# Designing a nanobody against a DUF3081 protein

The target was a DUF3081 domain-containing protein from Pseudoteredinibacter.

Target sequence: MSSPQDRRRILLAAGLIQAHGHQQDGVYHLDQVQLDKGPDGYQICLHYNGVNLNLGFHHTLNSDAANRRELEAFYDRLDRIIKNYS

Starting nanobody, numbered sequentially along the chain: DVQLVESGGGLVQAGGSLRLSCAASGFTSSVSIEYWGRQAPGKGREWVSGIMGIGLFTAYASSVKGRFTISRDNAKNTLYLQMNNLKPEDTALYYCVKIVFYDDPATGRDYELTYWGQGTQVTVSS

Modelled complex:
């Protein structure tokens, strides 16, 4: 189960990427992170450096990161976006 | 003092429309997930529609898709549900739910709290 910290940083970063990013074909781009909807619109889908991070409405958080290091790098990027664009 | 205040319910004929509002006040965090739920008499609660990502991401239960539209006014911190082409099976108590995410600087641990509105009755006559 995802932590409140993980969900909060995703929600906050997604808002900043939407507000400050460049939109192309329904995808927002900021600082090498892409933000998109899931296929049915039920998920926030973030992509960074080959890794996907998906947050849904019902406390679901999924990632295809190969290991903890990749996931931590993703969260570090989101934290940097939060710091730089807040 | 945190408050969610719903309004806009009432009695309407089938085929009609209503717009529900959920005004939020007293919240110190803008990071949230919000949704409308409903509960018909003698039945369980049903998730109707949700919104997150400052309004970017919206989703609907299949029973209301194409008829209901969720939206929010970020400046007023108010959530809306536009309900069109209402049917008798839409009769229910409609309530808003807000899951709010907080950081705690004293402990460094984030937390979330869930807040519920009291609900507004929607009754659709045939």
């Amino acid at each position: 189960m995802s932590s409140p910290q993980d969900r909060r940083r995703i929600l906050l970063a997604a808002g900043l990427i939407q507000a400050h990013g460049h939109q192309q074909d329904g995808v927002y781009h900021l600082d090498q992170v892409q933000l998109d909807k899931g296929p049915d619109g039920y998920q926030i889908c973030l992509h960074y450096n080959g890794v996907n991070l998906n947050l849904g409405f019902h406390h679901t958080l999924n990632s295809d990161a190969a290991n903890r290091r990749e996931l931590e790098a993703f969260y570090d990027r989101l934290d940097r976006i939060i710091k730089n664009y807040s | 003092d945190v408050q969610l205040v719903e309004s806009g319910g009432g009695l309407v004929q089938a085929g009609g429309s209503l717009r529900l509002s959920c005004a939020a006040s007293g919240f110190t965090s803008s990071v949230s997930i919000e949704y409308w739920g409903r509960q018909a008499p003698g039945k369980g609660r049903e998730w109707v529609s949700g919104i997150m990502g400052i309004g970017l991401f919206t989703a609907y239960a299949s029973s209301v898709k194409g008829r209901f539209t969720i939206s929010r006014d970020n400046a007023k911190n108010t959530l809306y549900l536009q309900m069109n082409n209402l049917k008798p099976e839409d009769t229910a108590l409609y309530y808003c739910v807000k899951i709010v995410f907080y950081d705690d600087p004293a402990t460094g641990r984030d937390y979330e709290l869930t807040y519920w509105g009291q609900g507004t009755q929607v009754t659709v006559s045939s």

All structures and effects on binding came from computation, not experiment.

Variant 1. The binder's glycine 50 went to proline, methionine 52 to phenylalanine, isoleucine 54 to leucine and aspartate 110 to asparagine. Met52 had nestled among target Leu11, Ile44, Gly56 and Phe57, while Asp110 had formed a salt bridge with target Arg8. What these changes produced was weaker predicted binding. Phe52 lost Leu11 and Gly56, and neutral Asn110 lost the bridge; either could have mattered. The starting design remained the incumbent.

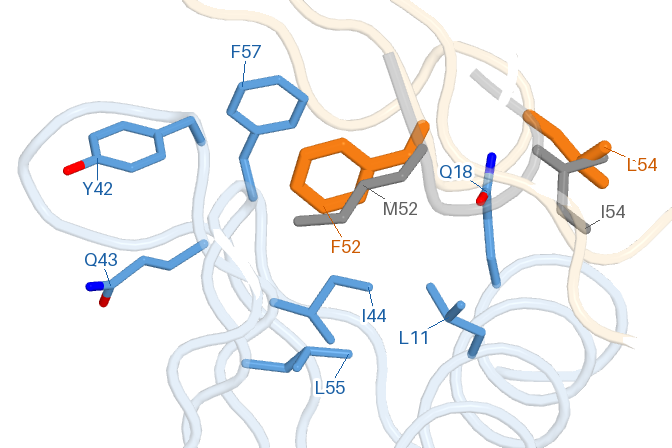
Methionine 52 to phenylalanine and isoleucine 54 to leucine near target Leu11, Gln18 and Phe57, with old side chains gray, new ones orange and target residues blue. Here and below, any dashes link polar atoms that lie close in one sampled model; the description keeps to bonds found in a majority of the models.

Variant 2. Valine 31 went to leucine, serine 32 to isoleucine and tyrosine 111 to valine. Val31, in CDR1, had rested on the target helix at Arg8, Leu11 and Leu12. The thing to know about this trio is that it weakened the modelled interaction. Leu31 lost Leu12, and binder Asp103 and Asp110 lost some packing, suggesting a poorer fit along the helix.

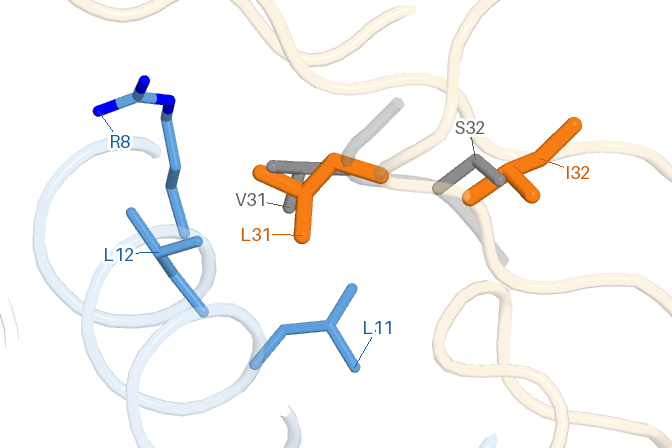
Valine 31 to leucine and serine 32 to isoleucine, with target Arg8, Leu11 and Leu12.

Variant 3. Isoleucine 33 went to phenylalanine and isoleucine 99 to methionine. Ile33 had touched target Leu11 and Phe57, and Ile99 had grazed target His59. The pair appeared detrimental to predicted binding. Met99 settled against His59, but Phe33 traded target Phe57 for Leu55, perhaps because a ring was too bulky for the original niche.

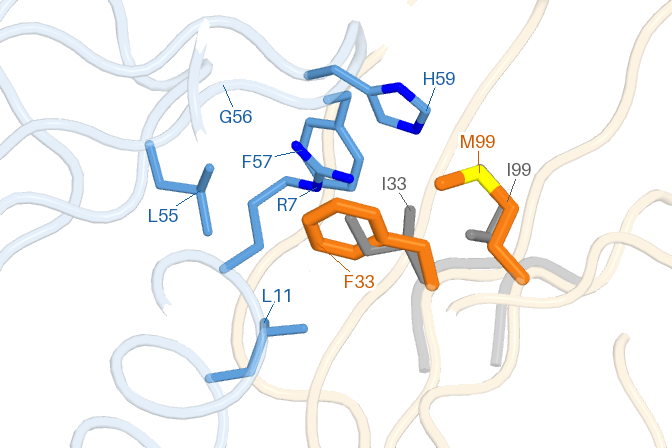
Isoleucine 33 to phenylalanine and isoleucine 99 to methionine, with target Leu11, Leu55, Phe57 and His59.

Variant 4. Alanine 59 went to serine, aspartate 110 to alanine and glutamate 112 to lysine. Ala59 had touched target Tyr42 and Phe57, while the CDR3 acids had paired with target Arg8 and Arg7. What followed was far weaker predicted binding, with no reliable placement of the binder. Removing both acids and adding a positive charge near arginines was a plausible cause.

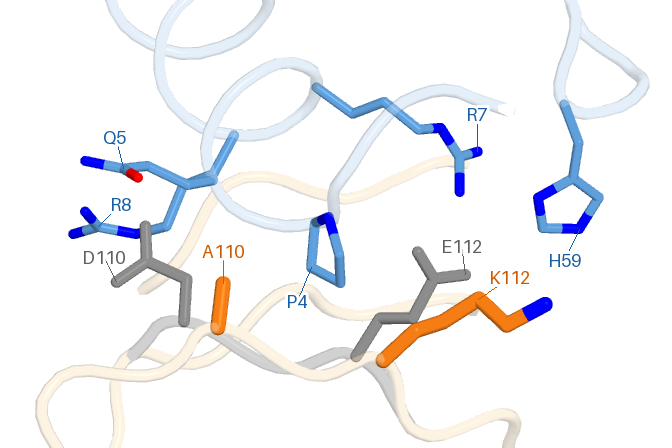
Aspartate 110 to alanine and glutamate 112 to lysine, laid onto the earlier pose beside target Arg7 and Arg8.

Variant 5. In CDR3, phenylalanine 101 and aspartate 103 both went to tyrosine. Phe101 had lain against target Arg7, Arg8 and Leu11, and Asp103 had bridged to Arg8. The thing to know is that the pair strengthened the modelled interaction, making this the incumbent. Tyr101 kept those contacts, reached target Pro4 and hydrogen-bonded to Arg7, while Tyr103 leaned on Arg8 without a salt bridge. Adding a hydroxyl to a well-seated ring may have outweighed that loss.

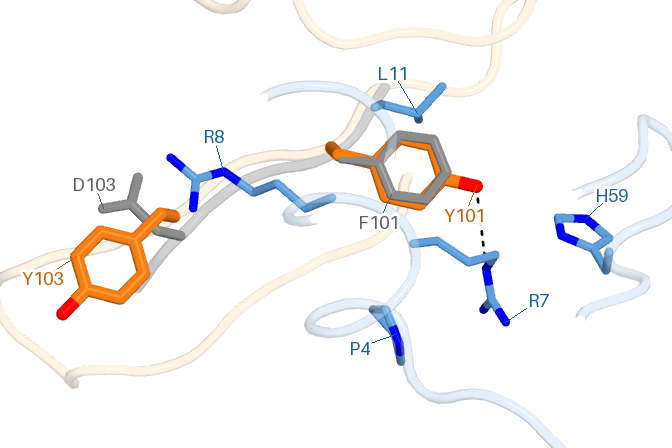
Phenylalanine 101 and aspartate 103 to tyrosine, with target Pro4, Arg7, Arg8 and Leu11.

Variant 6. Glycine 50 went to tryptophan, isoleucine 51 to leucine and tyrosine 101 to glutamate. The first two had skimmed target Phe57, whereas Tyr101 had covered the helix from target Pro4 to Leu11. The set appeared severely detrimental to predicted binding, and no dependable complex emerged. Crowding at position 50 or losing the ring at 101 could have been responsible.

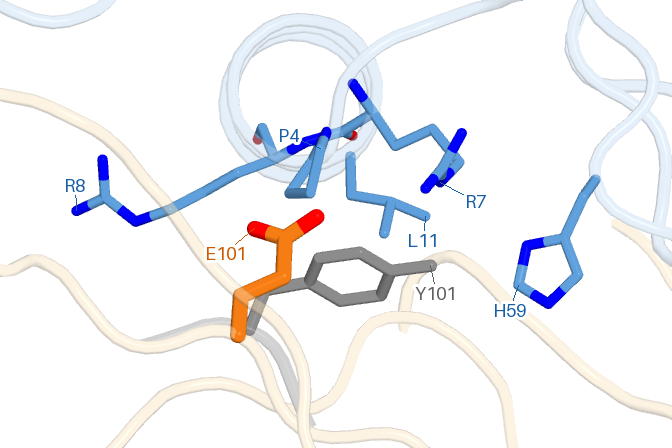
Tyrosine 101 to glutamate, laid onto the earlier pose beside target Pro4, Arg7, Arg8 and Leu11.

Variant 7. Threonine 58 went to isoleucine, alanine 59 to arginine and tyrosine 101 to tryptophan. The first two had sat by target Tyr42 and Phe57, and Tyr101 had bonded to target Arg7. The result was weaker computed binding. Arg59 hydrogen-bonded to target His58 and Trp101 to the backbone of target Pro4, but the Arg7 bond vanished and binder Val31 left target Arg8. The larger side chains may have disturbed more than they added.

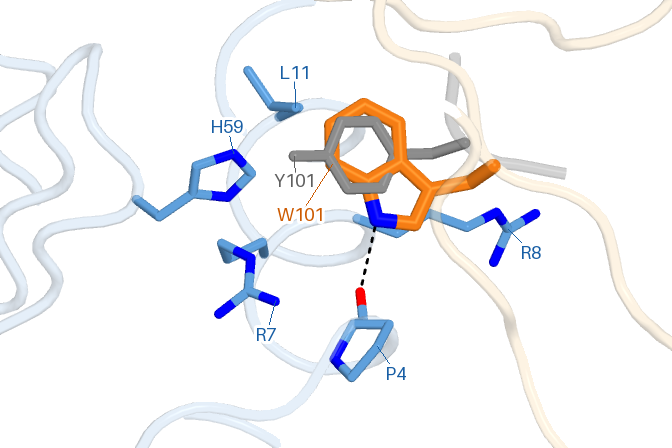
Tyrosine 101 to tryptophan, with target Pro4, Arg7, Arg8 and Leu11.

Variant 8. Serine 30 went to aspartate, isoleucine 54 to proline and valine 100 to isoleucine. Only Ile54 had made steady contact, with target Gln18. This combination strengthened the predicted interaction and became the incumbent. Pro54 merely brushed target Leu11 and Leu12, but binder Ile33, Trp47 and Phe57 gained target His59, Tyr42 and Ala14 respectively, as some other CDR2 contacts lapsed. Proline may have stiffened the loop usefully, though its effect was not isolated here.

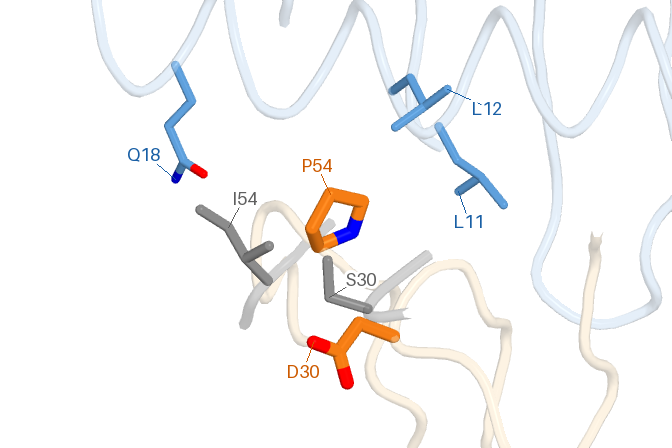
Isoleucine 54 to proline and serine 30 to aspartate, with target Leu11, Leu12 and Gln18.

Variant 9. Isoleucine 99 went to proline and tyrosine 111 to lysine. Ile99 had rested on target His59, and Tyr111 had grazed target Pro4. The pair appeared highly detrimental to modelled binding, leaving the binder's position uncertain. Proline might have distorted the base of CDR3, or the target's arginines might have repelled lysine.

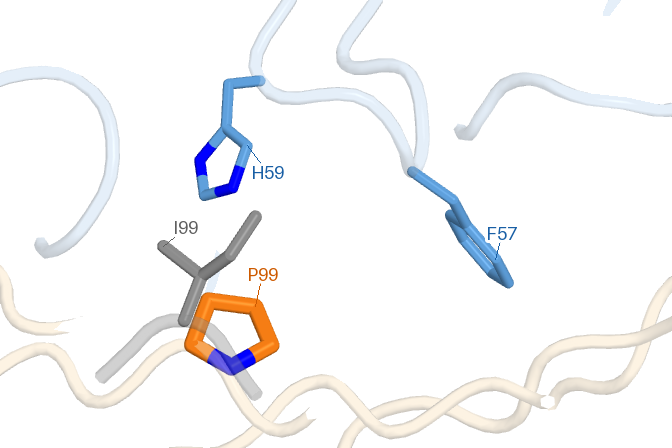
Isoleucine 99 to proline, with target Phe57 and His59.

Variant 10. In CDR2, proline 54 went to glycine, glycine 55 to arginine and phenylalanine 57 to aspartate. The binder's Phe57 had sat among target Ala14, Gln18, Leu35 and Ile44. What these changes produced was much weaker predicted binding. Asp57 offered only a hydrogen bond to Gln18, Gly54 made no lasting contact and Arg55 very little. A charged group probably suited this largely hydrophobic patch poorly.

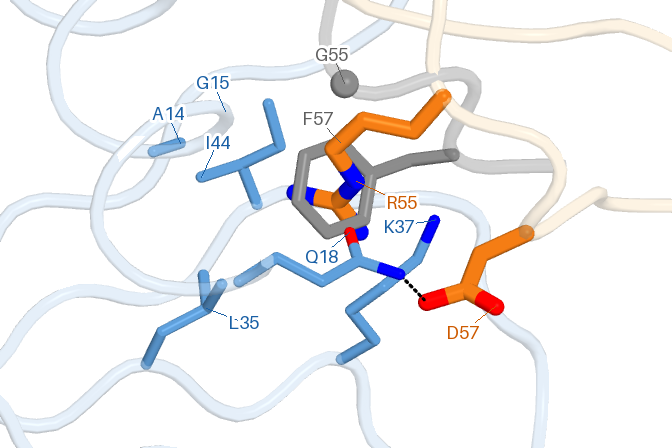
Phenylalanine 57 to aspartate and glycine 55 to arginine, with target Ala14, Gln18, Leu35 and Ile44.

Variant 11. The sole change was glycine 53 to leucine, at a CDR2 position just within reach of target Leu11. It strengthened the computed interaction and was carried forward. Leu53 still only grazed Leu11, so the contacts did not explain the gain. Replacing flexible glycine may have steadied the loop.

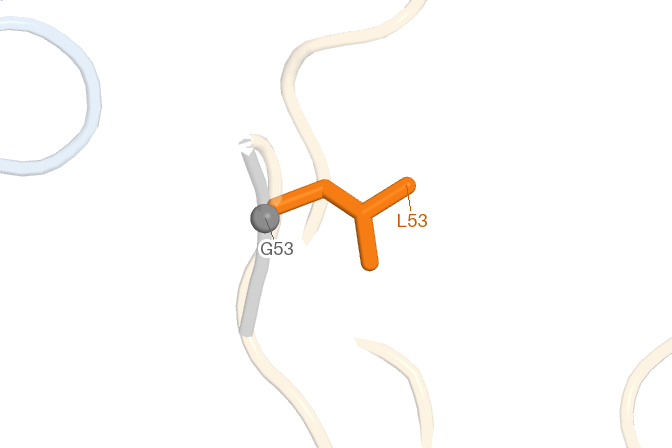
Glycine 53 to leucine, with no target residue close enough to draw.

Variant 12. Tyrosine 35 went to aspartate, and phenylalanine 57 and aspartate 110 both to tyrosine. Tyr35 had skimmed target Phe57, the binder's Phe57 had occupied its hydrophobic patch, and Asp110 had paired with target Arg8. The set appeared detrimental to predicted binding. Tyr57 left target Ala14 and Leu35 and bonded to the backbone of target Gly41 and Gln43, while Tyr110 replaced the salt bridge with a hydrogen bond. The hydroxyl at 57 may have drawn the ring out of place.

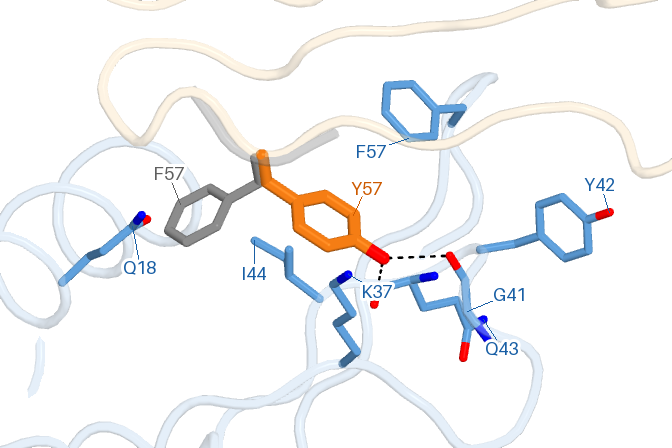
Phenylalanine 57 to tyrosine, with target Lys37, Gly41, Gln43 and Ile44.

Variant 13. The only change was proline 54 to asparagine. By then, Pro54 had settled against target Leu12. What this produced was weaker predicted binding. Asn54 found no steady partner, and binder Met52 lost target Leu11 and Leu55, although its neighbors gained other contacts. Proline's rigid, nonpolar ring probably helped position CDR2.

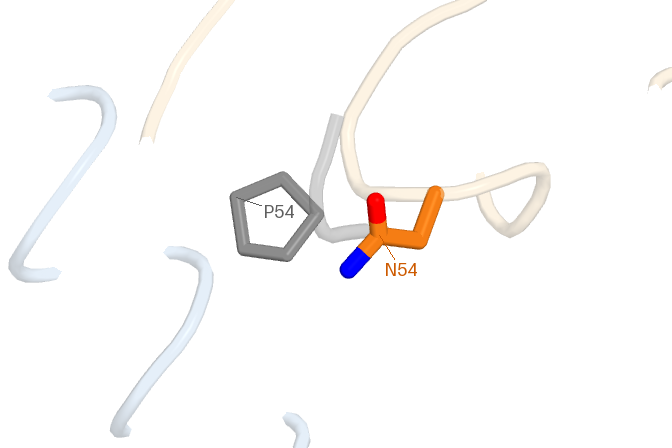
Proline 54 to asparagine, with the old binder laid onto the new pose and no target residue close enough to draw.

Variant 14. Tyrosine 35 went to aspartate, phenylalanine 57 to tyrosine, tyrosine 101 to glutamate and aspartate 110 to serine. Binder Phe57 had covered target Leu35 and Ile44, while Tyr101 and Asp110 had both met target Pro4 and Arg8. Together the changes greatly weakened the modelled interaction, and no trustworthy arrangement was found. Variant 6 had also carried Glu101, hinting that opposite charge could not replace ring packing on the arginines, though neither variant tested it alone.

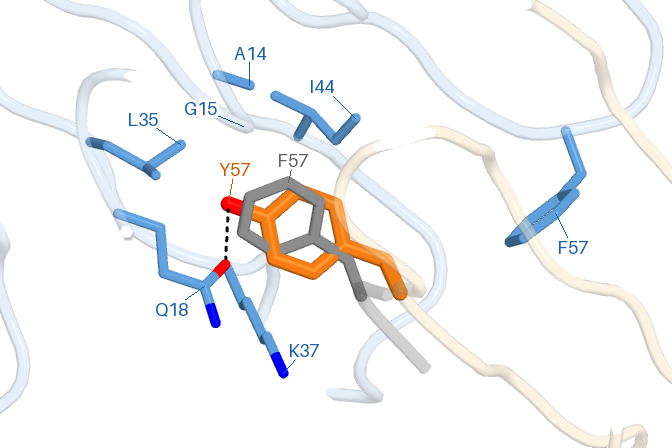
Phenylalanine 57 to tyrosine, with target Ala14, Gln18, Leu35 and Ile44.

Variant 15. Valine 31 went to proline, isoleucine 51 to alanine, leucine 53 to phenylalanine and tyrosine 103 to arginine. Val31 had touched target Arg8, Leu11 and Leu12; the others had made only glancing contact. The set appeared beneficial to predicted binding and became the incumbent. Pro31 kept valine's contacts, and Arg103 lay against Arg8 despite their like charges. Arg8 also gained a salt bridge with binder Asp30 and a backbone hydrogen bond with binder Tyr101. These may have offset both the repulsion and binder Glu112's lost bridge to target Arg7.

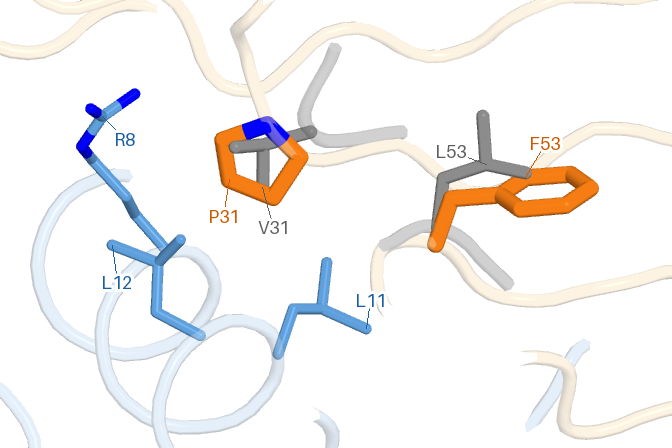
Valine 31 to proline and leucine 53 to phenylalanine, with target Arg8, Leu11 and Leu12.

Variant 16. Proline 31 went to tryptophan, alanine 51 to glycine, phenylalanine 57 to isoleucine and glutamate 112 to aspartate. Pro31 had sat on the target helix, binder Phe57 in its hydrophobic patch, and Glu112 by target Pro4 and His59. What resulted was far weaker computed binding. Trp31 shifted from target Arg8 toward Gly15, Ile57 lost target Ala14 and Ile44, and Arg8's newly gained bonds disappeared. Poorer packing probably outweighed Asp112's salt bridge with target Arg7.

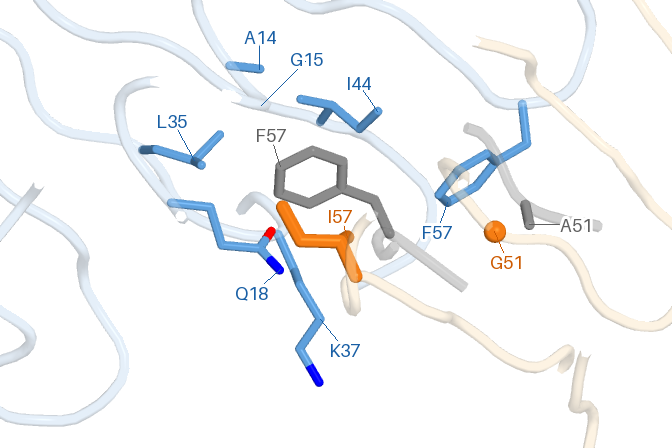
Phenylalanine 57 to isoleucine and alanine 51 to glycine, with target Ala14, Leu35, Ile44 and Phe57.

The best design was variant 15, predicted to bind far better than the start. It carried Asp30, Pro31, Ala51, Phe53, Pro54, Ile100, Tyr101 and Arg103.

Final sequence: DVQLVESGGGLVQAGGSLRLSCAASGFTSDPSIEYWGRQAPGKGREWVSGAMFPGLFTAYASSVKGRFTISRDNAKNTLYLQMNNLKPEDTALYYCVKIIYYRDPATGRDYELTYWGQGTQVTVSS

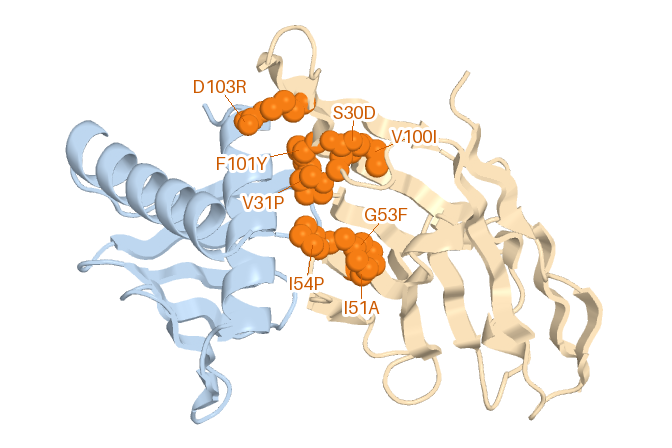
The final complex, with the target pale blue, the binder pale orange and side chains that differ from the start as orange spheres.

Against this target, the predictions favored a hydrophobic center, with binder Ile33, Trp47, Met52 and Ala59 around target Phe57, and the binder's own Phe57 against target Ala14, Leu35 and Ile44. Along the target helix, they favored a compact residue at binder position 31, tyrosine at 101 and acidic residues at 30, 110 and 112, although individual salt bridges were expendable. Single changes supported proline over asparagine at 54 and leucine over glycine at 53, suggesting a preference for a firmer CDR2.

The changes to avoid were less certain, because they came in combinations. The predictions disfavored variants that replaced binder Phe57, put glutamate at 101 or proline at 99, removed the acid at 110, or added bulk at 31, 33 or 50.